The target is a bacterial DUF309 domain-containing protein, or possibly one domain of it.

Target sequence: MTKNKTEEDYLLDGIDLFNSRKFYAAHDSWEYLWTEYPLKDSLFIQGLIQLSVAYFHITNLNLTGSKNLFNKSLPKLKKFPSSHRNINVEEIIILAEKSLNKVIDIDKVNQFDWSLVPQIKLKK

Starting nanobody, numbered sequentially along the chain: QVQLVESGGGLVQAGGSLRLSCAASGYTFGISAMGWFRQAPGKEREGVAAMDFILETTLYADSVKGRFTISRDKGKNTVYLQMDSLKPEDTATYYCAARRRDLSGNVFQHWGQGTQVTVSS

Computed backbone of the complex, before any changes:
């Protein structure tokens, strides 16, 4: 099938990758979206990128990097409504805050609770 | 295309300070990082400091950490390199570089012409 990927396609591909815990690939799709499209909500996309990299840092044994990126991502995401781009942003924020609290409380990455990673769900 | 113009180089005594600036102009949409590289005669070009605009992180070469500071002018595509406690080993041509994210990776694609920094003992 002939497909020229649209702005929406890069967003949704990043969501699928994030939900599959392919955090580097998710950031890559969203980074392409951020750099190549003149987005009115570039701050939201930046927040998603930083979120994915926060989880990537956990998989890459870097709790300090993870903490830093959660602290940058959360204020950006909180500037948007609970449903933005049909995404349940409120649920993402709740679980990301729990993830950050866990990252702060642990010494080693194997202590992280992977059930705290949000599944990014579409909403109205 | 994007153009990068460095300024602020010069001759300074050891222990002194310089501030380099780099202004990006032209097509600046999608620039995701800017940084400073340097090359001394007979040596390979090396990274000095970089700022990732998407992740909002900075990175420094070990040899300059604590002495050099990269910063960005908000609202302009200008980055600065504040160089304190300069040593003769810092003598080099300093290049500003910019990265646009593309499918081939994280390579800096755009380069300024360079500015000379000379630190005398």
């Amino acid at each position: 099938m002939t497909k020229n990927k649209t702005e929406e396609d890069y967003l949704l591909d990043g969501i699928d990758l994030f939900n599959s815990r392919k955090f580097y690939a998710a950031h890559d799709s969203w980074e392409y979206l951020w750099t190549e499209y003149p987005l009115k909500d570039s701050l939201f996309i930046q927040g998603l990128i930083q979120l994915s990299v926060a989880y990537f840092h956990i998989t890459n044994l870097n709790l300090t990097g993870s903490k830093n990126l959660f602290n940058k991502s959360l204020p950006k995401l909180k500037k948007f409504p609970s449903s933005h781009r049909n995404i349940n942003v409120e649920e993402i924020i709740i679980l990301a805050e729990k993830s950050l609290n866990k990252v702060i409380d642990i010494d080693k990455v194997n202590q992280f609770d992977w059930s705290l990673v949000p599944q990014i769900k579409l909403k109205k | 295309q994007v153009q990068l113009v460095e300024s602020g180089g010069g001759l300074v005594q050891a222990g002194g300070s310089l501030r380099l600036s780099c202004a990006a102009s032209g097509y600046t949409f999608g620039i995701s990082a800017m940084g400073w590289f340097r090359q001394a005669p007979g040596k390979e070009r090396e990274g000095v400091a970089a700022m990732d605009f998407i992740l909002e992180t900075t990175l420094y070469a070990d040899s300059v950490k604590g002495r050099f500071t990269i910063s960005r002018d908000k609202g302009k595509n200008t980055v600065y390199l504040q160089m304190d406690s300069l040593k003769p080993e810092d003598t080099a041509t300093y290049y500003c570089a910019a990265r646009r994210r593309d499918l081939s990776g994280n390579v800096f694609q755009h380069w300024g012409q360079g500015t000379q920094v000379t630190v005398s003992s």

Every structure and effect described here comes from a prediction model, and no binding has been measured.

What happens with arginine in place of Gly30, in the binder's CDR1? The substitution is predicted to boost binding. Glycine only grazes the target's Thr35. Arginine lies against the target's Trp34 and hydrogen-bonds to the backbone of Trp34, Tyr37 and Leu39, where a helix gives way to a loop. The binder's Thr28 also engages the target's Glu36, and binder positions 29 and 30 form backbone hydrogen bonds with Thr35. Arginine's long reach and several hydrogen-bond donors probably suit the carbonyls exposed at a helix end. This candidate becomes the current lead.

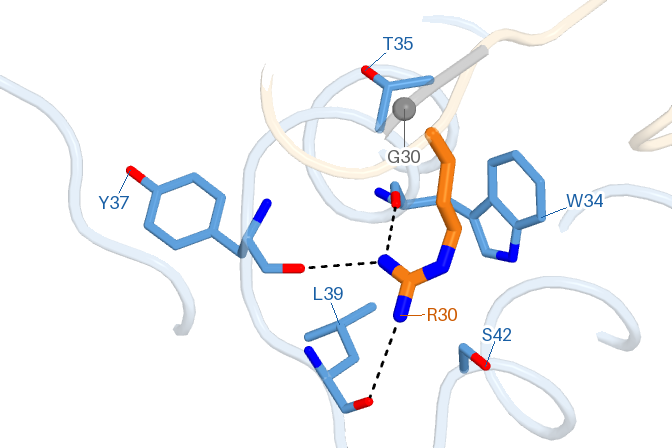
Arginine in place of Gly30 beside target Trp34, Thr35, Tyr37 and Leu39, with the old side chain gray, the new one orange and the target blue. Dashes in these pictures mark polar contacts in a single prediction; the description keeps to bonds found in a majority of the models.

How does glutamate fare in place of Asp102, in CDR3? The modelled interaction is about the same. Both acids hydrogen-bond to the target's Tyr24 and sit near its negative Asp28. The longer glutamate adds a backbone hydrogen bond with the target's Glu31 but also approaches that residue's charge, so gain and cost may cancel. Asp102 stays.

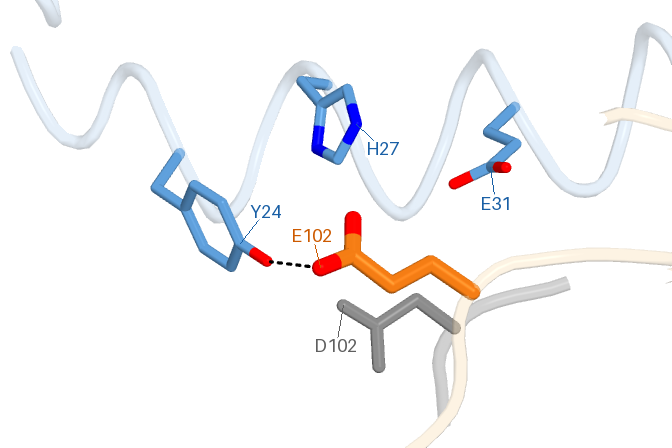
Glutamate in place of Asp102, with target Tyr24, His27 and Glu31.

What does phenylalanine do in place of Leu55, in CDR2? This candidate is far less likely to bind, by the model. Leucine rests on the target's hydrophobic Val53 and Leu69 and makes a backbone hydrogen bond with Lys72. With phenylalanine, the model cannot place the binder reliably. A rigid ring may fit this patch poorly despite being hydrophobic, though there are no new contacts to confirm it. Leu55 stays.

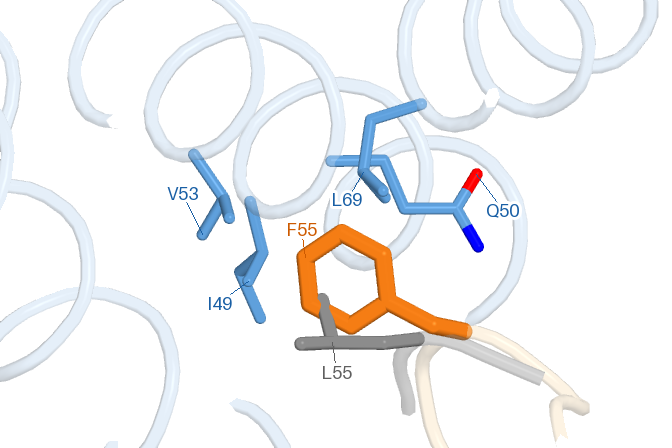
Phenylalanine in place of Leu55, laid onto the earlier design's pose, with target Ile49, Gln50, Val53 and Leu69.

Suppose aspartate goes in place of Ser32, in CDR1: what follows? The calculation strongly disfavors it. Serine hydrogen-bonds to the target's Glu31, whereas aspartate sets a negative charge beside it. Aspartate does touch the target's Thr35, but the binder's Thr28 loses Glu36 and its Phe29 loses the backbone bond to Thr35. Repulsion probably shifts the loop, and the substitution is dropped.

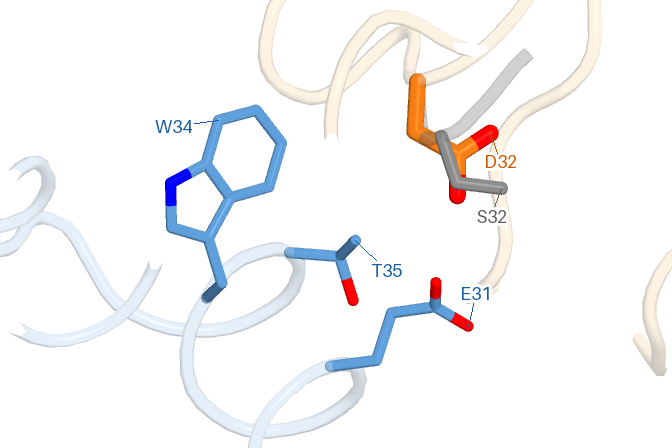
Aspartate in place of Ser32, with target Glu31, Trp34 and Thr35.

What about glycine in place of Arg30, together with isoleucine in place of Asp102? The modelled interaction gets weaker. Glycine gives up arginine's hydrogen bonds to the target backbone, and the supporting bonds from the binder's Thr28 and Phe29 go too. Isoleucine removes a like charge near the target's Asp28 but forfeits the bond to Tyr24. Losing Arg30 could explain the result, though isoleucine's own effect cannot be separated. Neither is kept.

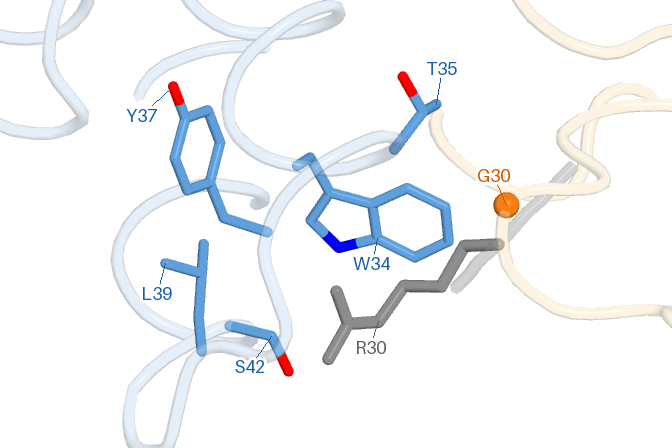
Glycine in place of Arg30, with target Trp34, Thr35, Tyr37 and Leu39.

How does CDR2 respond to histidine in place of Ile54 and threonine in place of Leu55? The candidate is far inferior by the score. Histidine keeps isoleucine's contacts, lying against the target's Glu31, Trp34 and Ile49 with backbone bonds to Gln46 and Gln50. The shorter threonine holds the target's Val53 but loses Leu69 and Lys72, while the binder's Arg30 lets go of Tyr37 and Leu39. Two more polar side chains may cover this largely hydrophobic surface less well, but neither can be blamed alone. Both are dropped.

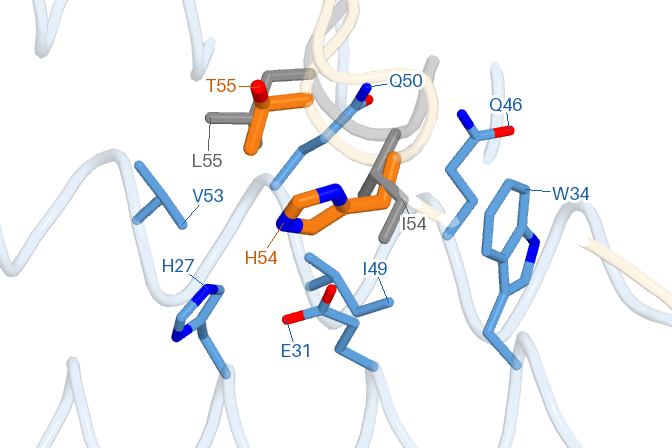
Histidine in place of Ile54 and threonine in place of Leu55, with target Trp34, Ile49, Gln50 and Val53.

What comes of aspartate in place of Thr28, in CDR1, with lysine in place of Leu55? The pair is predicted to diminish binding sharply. No dependable binding arrangement emerges. The aspartate replaces a hydrogen-bond partner of the target's Glu36 with a like charge, and the lysine brings a charge to where leucine meets the target's Val53 and Leu69. Either could be responsible, and the current lead stands.

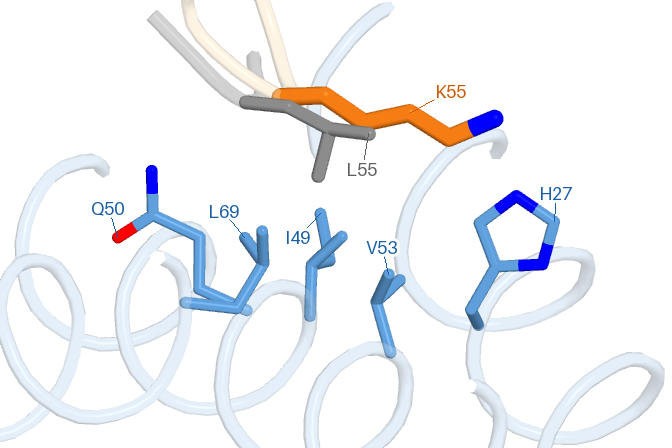
Lysine in place of Leu55, with target His27, Ile49, Val53 and Leu69.

What is the effect of tryptophan in place of Phe29, in CDR1, and isoleucine in place of Arg100, in CDR3? The modelled interaction gets much weaker. Phenylalanine lies across the target's Glu36, Tyr37 and Pro38, while the bulkier tryptophan only brushes Trp34 and Thr35. Isoleucine loses arginine's salt bridge to Glu36 and finds no lasting partner. The binder's Arg30 takes up a bridge to Glu36 but loses its bond to the target's Trp34 backbone, which suggests a rearranged CDR1. Neither substitution is kept.

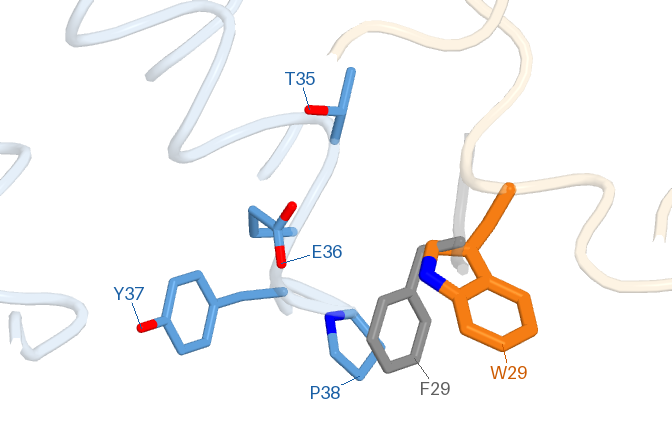
Tryptophan in place of Phe29, with target Thr35, Glu36, Tyr37 and Pro38.

How does the model judge histidine in place of Phe29 with arginine in place of Leu55? It finds the candidate less likely to bind. Histidine hydrogen-bonds to the target's Glu36 but leaves Tyr37 and Pro38, and the binder's Thr28 and Ser32 lose their hydrogen bonds. Arginine keeps the backbone bond with the target's Lys72 and reaches His27, abandoning Val53 and Leu69. At both sites polar contacts replace hydrophobic ones, apparently a poor trade. The current lead is unchanged.

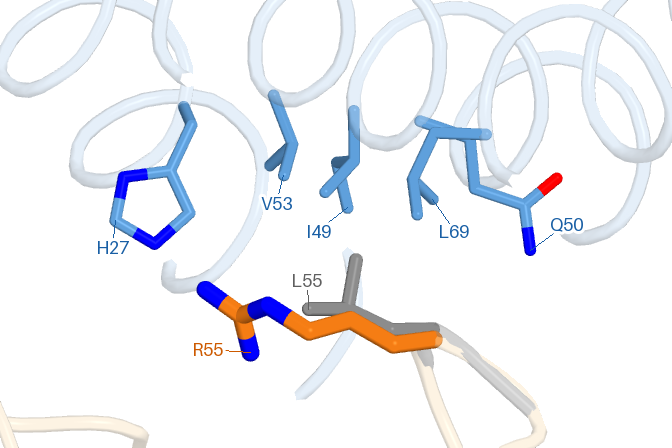
Arginine in place of Leu55, with target His27, Ile49, Val53 and Leu69.

What happens in CDR3 with lysine in place of Arg100 and methionine in place of Arg101? The calculation favors this candidate. Lysine rests against the target's Glu36 without arginine's salt bridge. Arg101 hydrogen-bonds to the backbone of the target's Asp28 and leans on Tyr32, whereas methionine lies along Asp28 and Glu31. The binder's Ser32 and Leu55 also settle against the target's Glu31 and Gln50, respectively. Closer fit may outweigh the lost polar bonds, although neither substitution can take the credit alone. Both join Arg30 in the current lead.

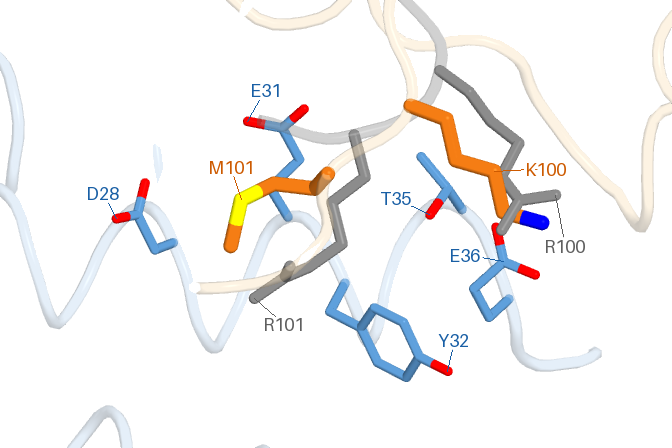
Methionine in place of Arg101 and lysine in place of Arg100, with target Asp28, Glu31, Tyr32 and Glu36.

What about histidine in place of Phe29, now with lysine in place of Ser32? The candidate is inferior by the score. Lysine turns serine's hydrogen bond with the target's Glu31 into a salt bridge. Histidine again bonds to the target's Glu36 while giving up Thr35, Tyr37 and Pro38, and the binder's Leu55 slips off Gln50. Any benefit of the charge pair seems too small to offset this, and both are dropped.

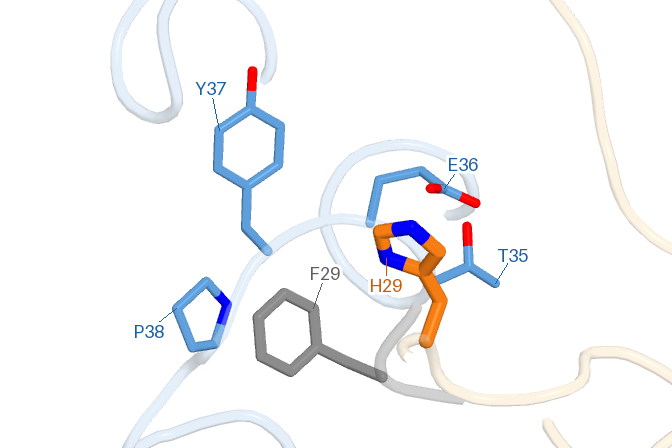
Histidine in place of Phe29, with target Thr35, Glu36, Tyr37 and Pro38.

How does asparagine fare in place of Thr28? Predicted binding is essentially unchanged. Both side chains touch the target's Glu36 and hydrogen-bond to it, so either small, neutral donor appears to serve. Thr28 stays.

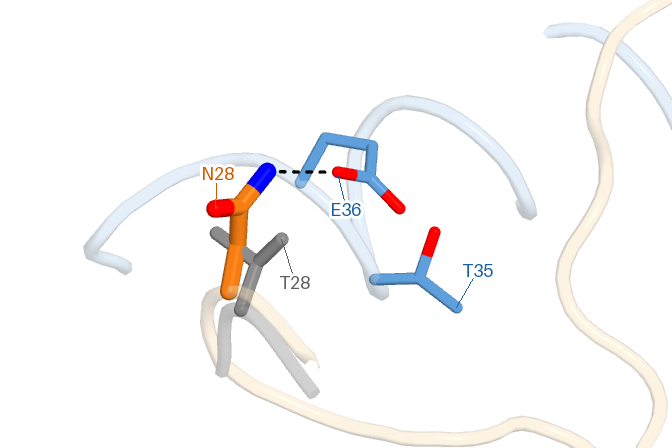
Asparagine in place of Thr28, with target Thr35 and Glu36.

What does tyrosine do in place of Ile54? It is strongly disfavored by the calculation. Isoleucine nestles among the target's Glu31, Trp34 and Ile49, but with tyrosine the binder's position becomes uncertain. Since the smaller histidine ring preserves those contacts, tyrosine may simply be too large for the space. Ile54 stays.

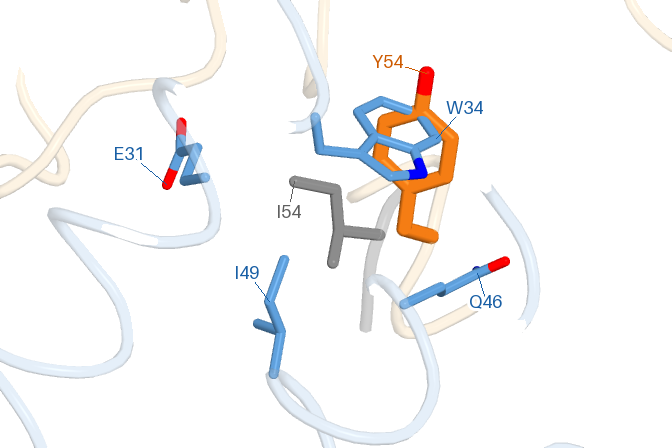
Tyrosine in place of Ile54, laid onto the earlier design's pose, with target Glu31, Trp34, Gln46 and Ile49.

What follows from methionine in place of Glu56, in CDR2? The binder is much less likely to bind, by the model. Glutamate hydrogen-bonds to the target's Gln50, lies against Lys72 with a backbone bond, and forms a salt bridge with Lys76. The methionine candidate yields no trustworthy complex. A neutral side chain cannot pair with a lysine's charge, which probably removes an anchor. Glu56 stays.

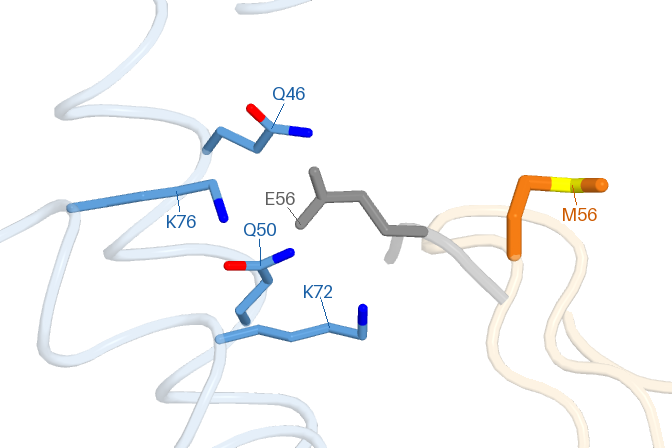
Methionine in place of Glu56, with target Gln46, Gln50, Lys72 and Lys76.

What is the effect of serine in place of Phe29? The substitution is predicted to diminish binding. Like histidine, serine hydrogen-bonds to the target's Glu36 but loses Tyr37, Pro38 and the backbone bond with Thr35. With no second substitution involved, this is the clearest sign that phenylalanine's cover of the target loop is worth more than that new hydrogen bond. Phe29 stays.

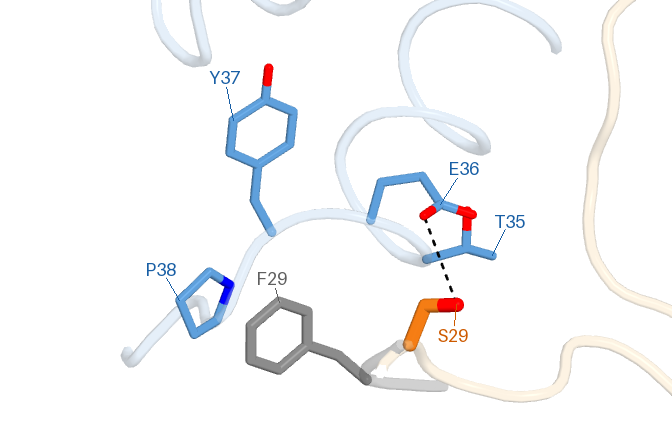
Serine in place of Phe29, with target Thr35, Glu36, Tyr37 and Pro38.

How does the design respond to glycine in place of Arg30 and serine in place of Met101? The modelled interaction gets far weaker. Glycine again forfeits the hydrogen bonds to the target backbone. Serine keeps touching the target's Glu31 and adds a backbone bond with Thr35, but no longer reaches Asp28. The binder's Ser32 also loses Glu31, and its Leu55 loses Gln50. Shrinking both side chains seems to loosen all three loops, and neither substitution is kept.

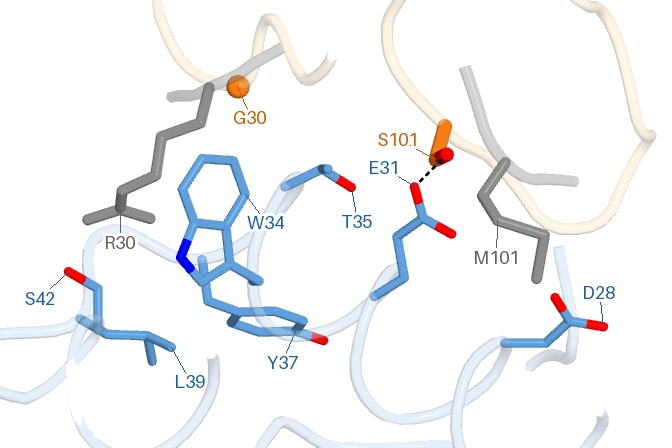
Serine in place of Met101 and glycine in place of Arg30, with target Asp28, Glu31, Trp34 and Thr35.

The best design overall carries Arg30, Lys100 and Met101. It is far superior to the starting nanobody by the score, and its interface is predicted with confidence.

Final sequence: QVQLVESGGGLVQAGGSLRLSCAASGYTFRISAMGWFRQAPGKEREGVAAMDFILETTLYADSVKGRFTISRDKGKNTVYLQMDSLKPEDTATYYCAARKMDLSGNVFQHWGQGTQVTVSS

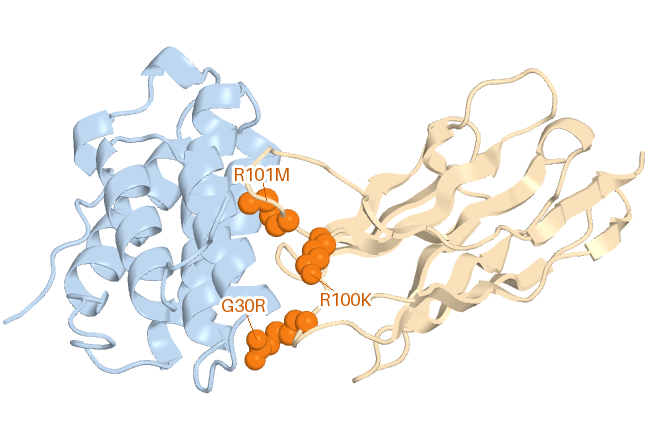
The final complex, with the target pale blue, the binder pale orange and the side chains that differ from the start as orange spheres.

The predictions favor a binder that grips the target's helix end and loop, from Trp34 to Leu39, with CDR1. That means arginine at binder position 30 to bond with the backbone and phenylalanine at 29 to cover Tyr37 and Pro38. Small, neutral hydrogen-bond donors suit the nearby target acids: threonine or asparagine at 28 for Glu36, and serine at 32 for Glu31.

In CDR2, the model prefers branched aliphatic side chains, with isoleucine at 54 against the target's Trp34 and Ile49, and leucine at 55 against Val53 and Leu69. Glutamate at 56 pairs with the target's Lys76 and Gln50. In CDR3, lysine at 100 and methionine at 101 are favored together along the target's acidic helix, where the binder's Arg99 bridges to Glu31, and position 102 accepts either acid.

The calculations argue against aspartate at binder position 32, tyrosine at 54, phenylalanine at 55, and losing Arg30 or Glu56. No candidate that trades the hydrophobic contacts of position 29 or 55 for polar ones is predicted to bind as well as the design it comes from.